Designing a minibinder against a Streptomyces SMI1/KNR4 family protein

The target was an SMI1/KNR4 family protein from Streptomyces: MELLRRQELAVDVEFYALWAEDADEADPGESPDPVEEGLLLSADRHLCIGTGGHTHQAAFVTEVWDEEPPQADVGAWEGSADAEWYCRSGEVMLWSYGGPSEPAIELGRSDTWWRVRVQVAGRRRVRELAQQEVPVGVERFLLQFWPA

The starting binder was: MTREERIKMLQNARKDFLIKQFYANIKIQAKTPSDLLAIELILEKMVSRMDIEPEKVQRVKDLIEELKQ

Folding the sequences together gives this model.
């Protein structure tokens, strides 16, 4: 197993959610409703990631692997979820209502079904803080992609 | 095309979708006065970045005011 690419993003979150789209998606369809206490939902043309805070900026690390990455150490993350998701362009944008976050996530292959794993830390803490201020970098996500 | 121009184009291509979903989510998610403040700030961000029709913006503003009462 080999790590092919790693990126870091600061991602705006609104209504406890953000979502991934293929960068070339012309017609997004309907996004799902905000996820109640969920972490990951694959729906229609979106991969929706639920967060612990109503409105905040989350820290993302994204990784692309040639096959399933090593399992994390016990206790490193508060939650984990897997999904499968198709990406035609090989480029992914993470969206909130104010628009996409930069940079785009480069997958390195087009027309591919991906296994996607999201892992979260700081989820409980951001929920506590977000009621009184706009937290920055408190909730942290690891988003991993490998070919399905 | 510059990165900034591409982002603007992507935002405007999604503006009708975004304002529609934003309106729907207010009805579900506006539970506290601080939620309503956050919602107003999000709307300001959307309007500053996208060419949303004034009628759609006003519809959202009307909903926010209704919920404050």
């Amino acid at each position: 197993m080999e790590l092919l690419r790693r990126q870091e993003l600061a991602v705006d979150v609104e209504f406890y959610a953000l979502w991934a789209e293929d960068a070339d998606e012309a017609d997004p369809g309907e996004s799902p409703d905000p996820v109640e206490e969920g972490l990951l939902l694959s729906a229609d043309r979106h991969l929706c990631i639920g967060t612990g805070g109503h409105t905040h900026q989350a820290a993302f690390v994204t990784e692309v692997w040639d096959e399933e990455p090593p399992q994390a150490d016990v206790g490193a993350w508060e939650g984990s979820a897997d999904a499968e998701w198709y990406c035609r362009s090989g480029e992914v944008m993470l969206w909130s209502y104010g628009g996409p976050s930069e940079p785009a996530i480069e997958l390195g292959r087009s027309d591919t079904w991906w296994r996607v794993r999201v892992q979260v830390a700081g989820r409980r803490r951001v929920r506590e803080l977000a009621q009184q201020e706009v937290p920055v970098g408190v909730e942290r996500f690891l988003l991993q992609f490998w070919p399905a | 095309m510059t990165r900034e121009e591409r982002i603007k184009m992507l935002q405007n291509a999604r503006k009708d979708f975004l304002i529609k979903q934003f309106y729907a989510n207010i009805k579900i998610q506006a539970k506290t006065p601080s939620d309503l403040l956050a919602i107003e700030l999000i709307l300001e961000k959307m309007v500053s970045r996208m060419d949303i029709e004034p009628e759609k913006v006003q519809r959202v503003k009307d909903l926010i005011e209704e919920l404050k009462q």

All structures and outcomes here came from computation, and none was measured in an experiment.

1. The first variant put L10→F/M46→G into the starting binder, and the modelled interaction got much weaker. Binder L10, in the first helix, had rested against target W95, and binder M46, in the second, against target Y97. The variant could not be placed reliably on the target. Crowding by the larger ring or loss of the methionine side chain could have been responsible.

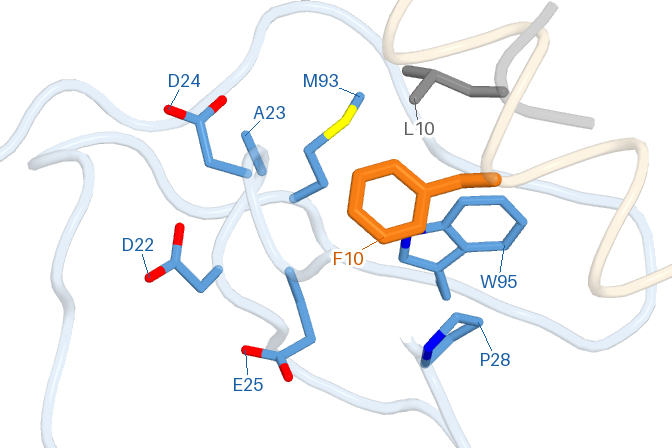
L10→F near target M93 and W95, with the old side chain in gray, the new one in orange and target residues in blue. Only one of the repeated predictions is pictured each time, with dashes for its possible hydrogen bonds; the discussion ignores those that don't recur across predictions.

2. With Q11→W/F22→V, the binder scored below the starting design, which remained the running best. Binder Q11 had hydrogen-bonded to the backbone of target G98, and tryptophan exchanged that bond for packing against target W95, G99 and P100. Valine still reached target F15 and Y97, although binder M46 lost touch with that tyrosine. Neither mutation could be blamed separately.

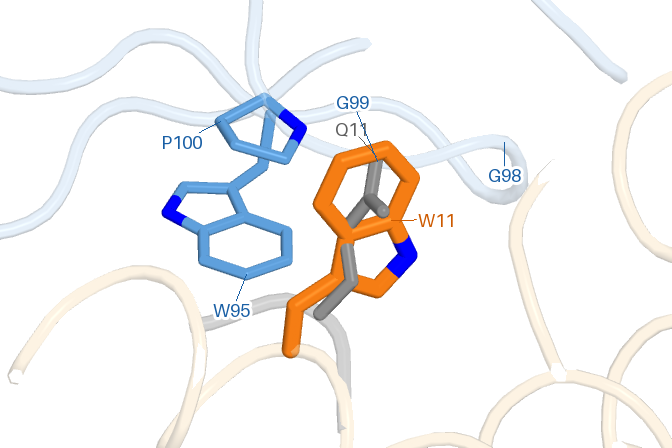
Q11→W beside target W95, G98, G99 and P100.

3. For I26→M/R49→Y, the predicted effect was negative. Binder position 26 only grazed target F15 with either side chain. The clearer change was at binder position 49, where arginine had hydrogen-bonded to the backbone of target G98 and tyrosine merely lay against it. Exposed backbone in this loop may be better served by a flexible hydrogen-bond donor than by a ring.

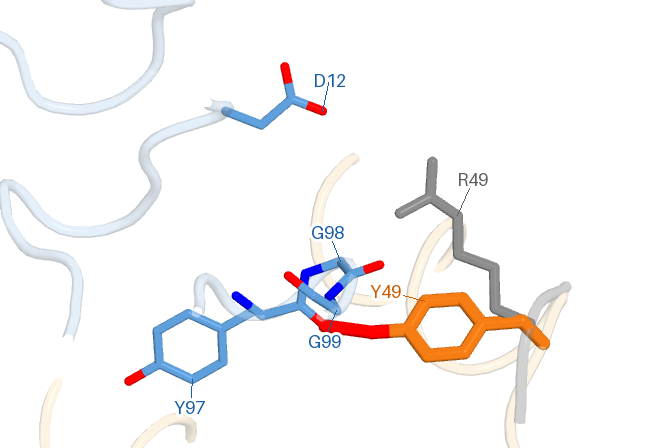
R49→Y with target D12, Y97, G98 and G99.

4. Next came R14→D/F22→N, and predicted affinity fell sharply. Binder R14 had formed a salt bridge with target E21, hydrogen-bonded to the backbone of target E25 and leaned on target P28 and W95. Aspartate offered a shorter reach and the opposite charge, while asparagine removed a hydrophobic partner for target F15 and Y97. Either loss could explain why no dependable binding arrangement emerged.

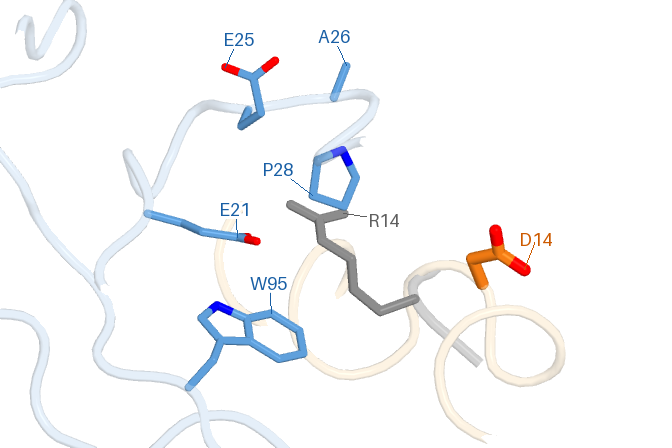
R14→D among target E21, E25, P28 and W95.

5. The single mutation R6→F was expected to hurt binding. Binder R6 had made a salt bridge with target E91, whereas phenylalanine found no lasting partner, and binder R14 also lost its contact with target P28. This acidic part of the target apparently suited a positive charge better than an aromatic ring.

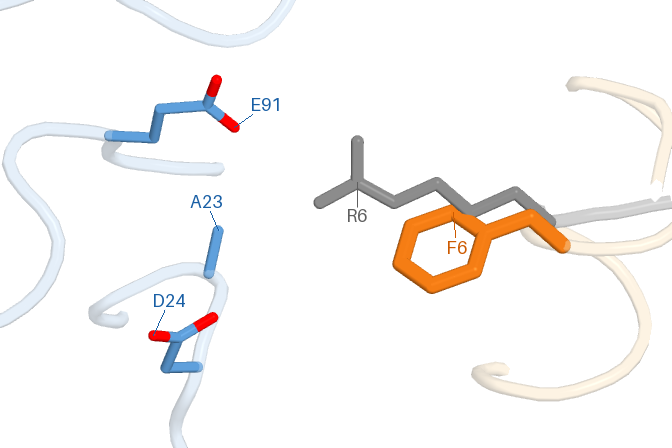
R6→F near target A23, D24 and E91.

6. The variant L10→E/L18→N scored below the running best. The binder's leucines had covered aromatic residues, L10 meeting target W95 and L18 meeting target W19 and Y97. The new placement was too uncertain to read contacts from. A plausible cost was that polar side chains had to shed water to occupy a largely nonpolar surface.

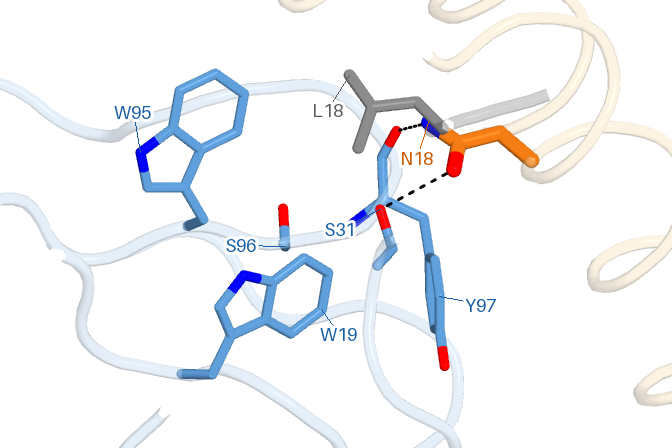
L18→N with target W19, W95 and Y97.

7. With F17→Q/F22→Y, predicted affinity stayed about level, and the pair was not kept. Binder F17 had lain along the target loop from P28 to S31; glutamine touched less of it but hydrogen-bonded to the backbone of target G29. Binder Y22 retained target F15 but not Y97. New polar contacts, including a salt bridge from binder K31 to target E36, may have offset the lost packing.

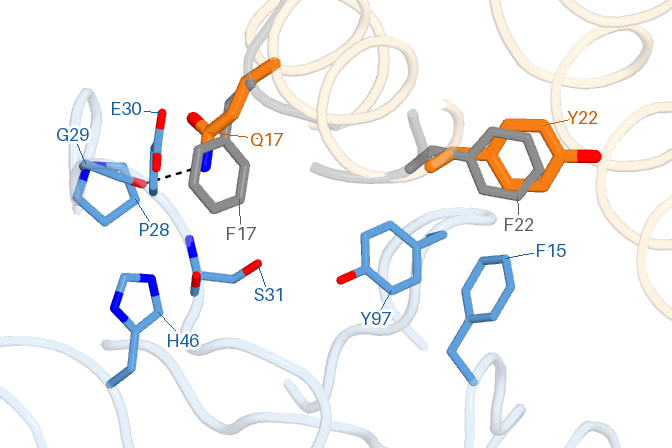
F17→Q/F22→Y with target F15, Y97 and the loop from P28 to S31.

8. After I7→G/I26→K, the modelled interaction got far weaker. Binder I7 had sat against target P100 and E102, while binder I26 had only brushed target F15. No trustworthy complex was obtained. Glycine may have cost both packing and helix stability, and lysine brought a charge near an aromatic patch, but their effects could not be separated.

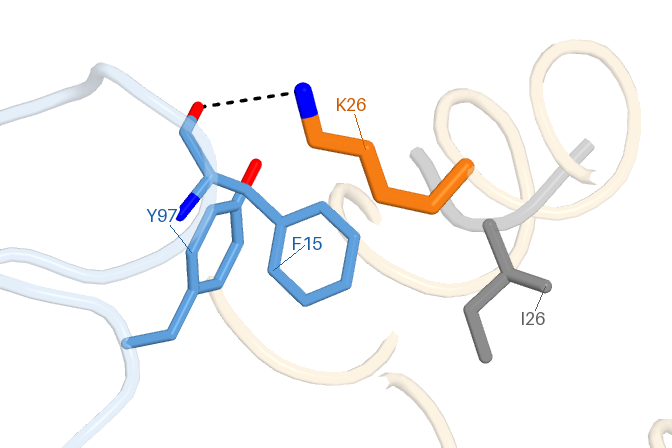
I26→K near target F15 and Y97.

9. F22→K was tried alone, and its predicted effect was negative. Binder F22 had nestled against target F15 and Y97, and with lysine the binder had no well-defined position on the target. As no other mutation was involved, this suggested that a charged group was a poor substitute for a ring against those aromatic side chains.

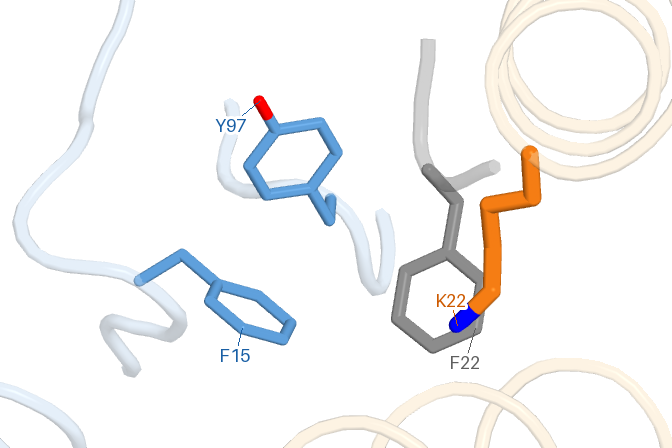
F22→K beside target F15 and Y97.

10. F17→W was also tried alone, and predicted affinity rose greatly, making this variant the running best. Like phenylalanine, tryptophan touched target P28 and S31, but it also reached target W19 and H46 and hydrogen-bonded to the backbone of target G29. The larger indole, with its NH donor, probably suited a site that combined aromatic side chains with exposed backbone. Farther along the helix, binder I26 settled against target F15.

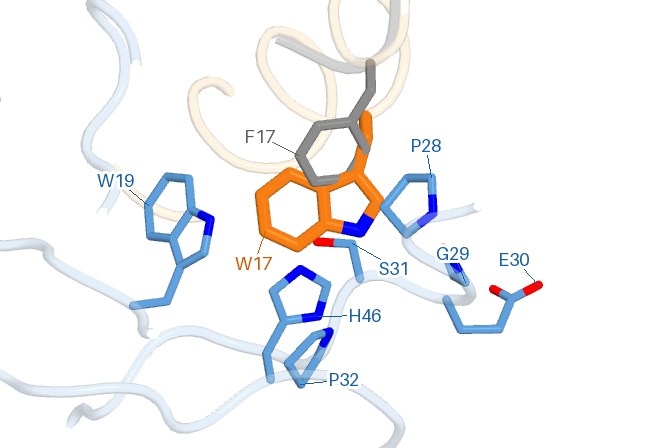
F17→W among target W19, P28, G29, S31 and H46.

11. Adding L10→V/A38→L to the binder carrying W17 made the modelled interaction weaker. Valine still touched target W95, and leucine touched target H54 as alanine had. Nearby, however, binder S34 lost its hydrogen bond to target H54, and binder D35 lost its bond to target Y16. Extra bulk at binder position 38 may have disturbed these polar contacts, though the shorter valine could also have contributed.

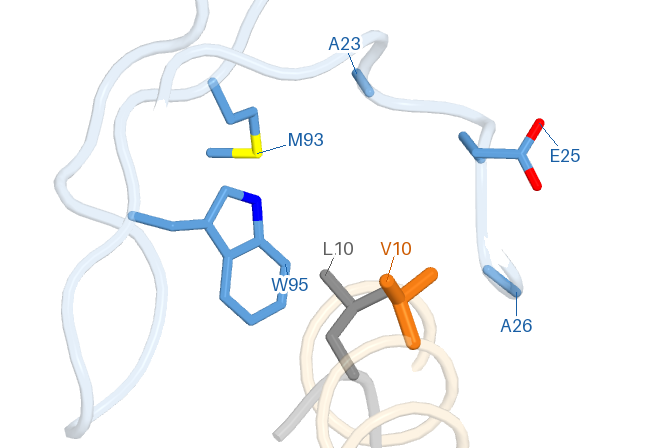
L10→V near target A26, M93 and W95.

12. The pair L10→E/I42→G scored far below the running best. Glutamate gave up leucine's contact with target W95 and scarcely reached target A26. Binder I42 had fitted against target E14 and F15, whereas glycine only skimmed E14. The binder shifted as a whole, and its W17 lost target H46, suggesting that hydrophobic support on one or both helices had helped hold it in place.

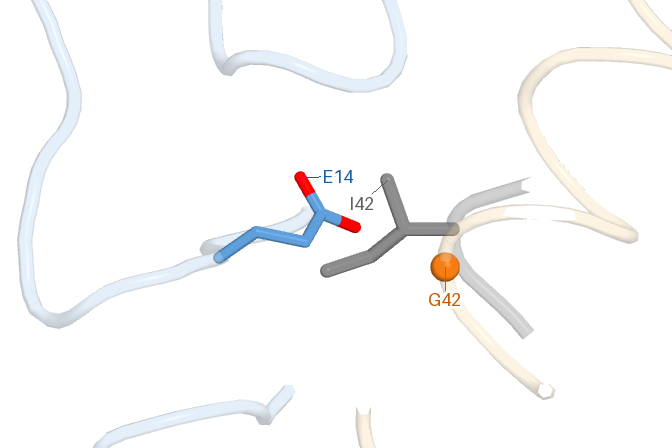
I42→G near target E14, with the old binder laid onto the new pose.

13. For F22→L/Q29→K, the predicted effect was positive, and both mutations joined W17 in the running best. Leucine kept a hydrophobic contact with target Y97, though not with F15. Lysine preserved glutamine's contacts with target F15 and Y16 and added a hydrogen bond to the Y16 backbone. Binder Q21 also gained target W19, and binder I42 gained target Y97. Which mutation supplied the benefit remained open.

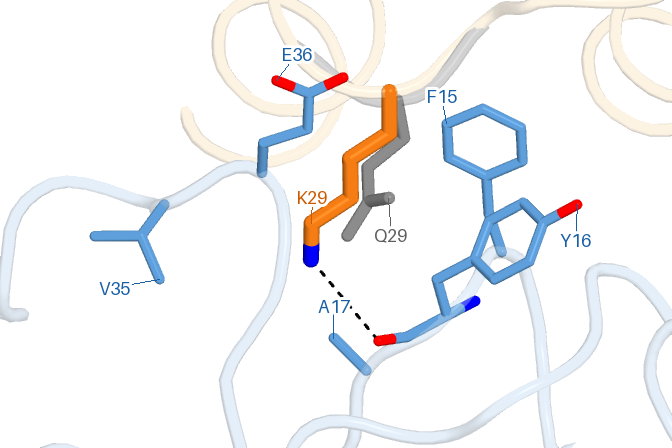
Q29→K with target F15, Y16, V35 and E36.

14. With I39→A/I42→T, the modelled interaction got stronger, and this variant became the running best. The smaller side chains kept the same partners: target F15 for alanine, and target E14, F15 and Y97 for threonine. Elsewhere, binder L18 and L22 regained target W19 and F15, respectively, while binder K29 lost its new hydrogen bond. Reduced bulk may have let the helices settle differently, but the local contacts did not explain the gain.

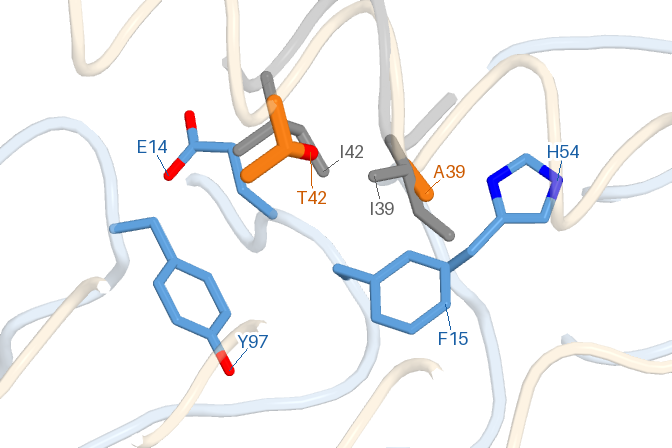
I39→A/I42→T beside target E14, F15, H54 and Y97.

15. The variant I26→M/M50→Y scored about even with the running best and was not carried forward. Methionine met target F15 as isoleucine had. Binder M50 had hardly reached target Y97, whereas tyrosine hydrogen-bonded to the backbone of target Y97 and G99. Binder Q11 meanwhile lost its bond to target G98, so gains and losses along this loop may have cancelled.

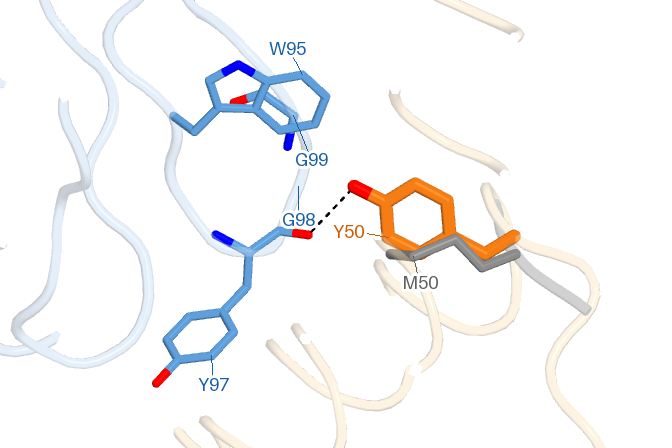
M50→Y with target W95, Y97, G98 and G99.

16. Q11→G/I26→M left predicted affinity essentially unchanged, and the running best stood. Glycine gave up binder Q11's contact with target W95 and its bond to the backbone of target G98, while methionine again touched target F15. Binder R3 and R6 traded salt bridges for other contacts, including target P100 and M93, respectively. That rearrangement may have compensated for the missing glutamine.

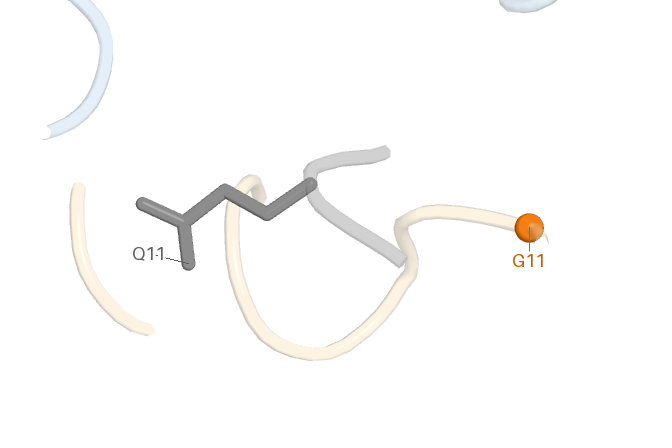
Q11→G, with the old binder laid onto the new pose and no target residue close enough to be drawn.

17. The predicted effect of L18→Y/A24→I was roughly neutral, and neither mutation was kept. Tyrosine retained leucine's contact with target W19 but met target W95 in place of Y97. Isoleucine, like alanine, touched target P34. Binder R14 lost its salt bridge to target E21 and its packing, but found the backbone of target D22, so the larger ring seemed to be accommodated by an exchange of contacts.

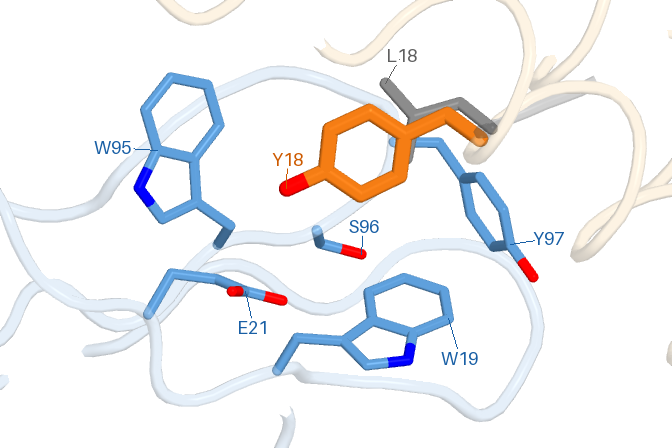
L18→Y among target W19, E21, W95 and Y97.

18. D16→N/T42→V was expected neither to help nor to hurt appreciably, and the running best stayed as it was. Binder position 16 had no persistent target contact in either form. Valine, close to threonine in shape, kept target E14 and Y97 but not F15, and binder K29 recovered its bond to the backbone of target Y16. The threonine hydroxyl therefore appeared dispensable.

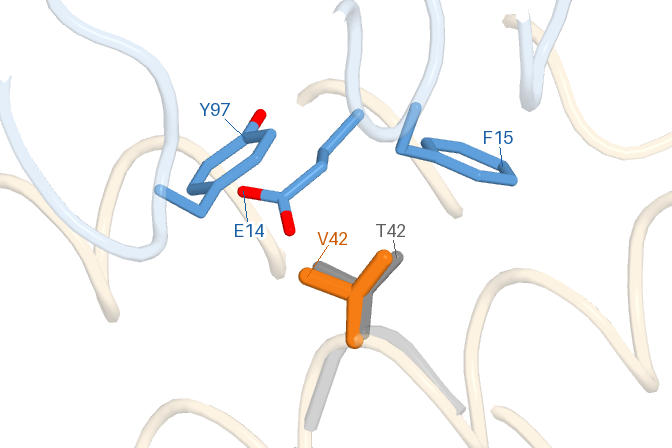
T42→V beside target E14, F15 and Y97.

The overall best was variant 14, which carried F17→W/F22→L/Q29→K/I39→A/I42→T, scored far above the starting design and had a confidently predicted interface. Its sequence was: MTREERIKMLQNARKDWLIKQLYANIKIKAKTPSDLLAAELTLEKMVSRMDIEPEKVQRVKDLIEELKQ

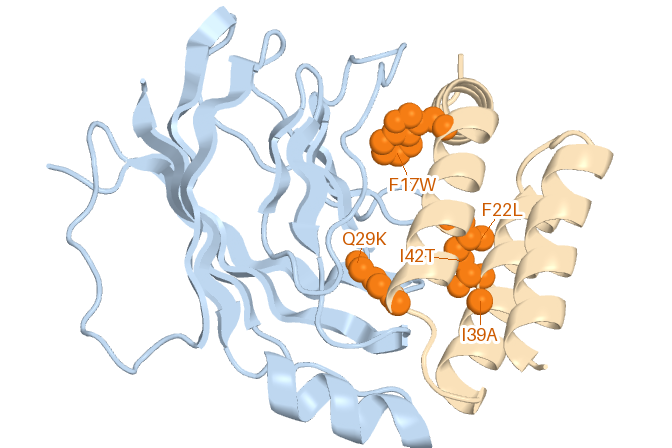
The whole final complex, with the target in pale blue, the binder in pale orange and side chains that differ from the start as orange spheres.

The predictions favored a binder that covered the target's aromatic residues and surrounded them with polar contacts. The clearest preference was for tryptophan at binder position 17, against target W19, P28, S31 and H46. Binder position 22 suited leucine or an aromatic ring against target F15 and Y97, and position 6 suited arginine beside acidic target residues.

Paired mutations gave less direct support for keeping binder L10 on target W95, I7 on target P100, M46 on target Y97, R14 near target E21 and R49 at the backbone of target G98. They also pointed to leucine or tyrosine at binder position 18, lysine at 29, alanine at 38 and 39, and a compact branched side chain, threonine or valine, at 42. The predictions disfavored lysine at binder position 22 and phenylalanine at 6, along with variants that put acidic residues at 10 or 14 or cut position 7, 42 or 46 down to glycine.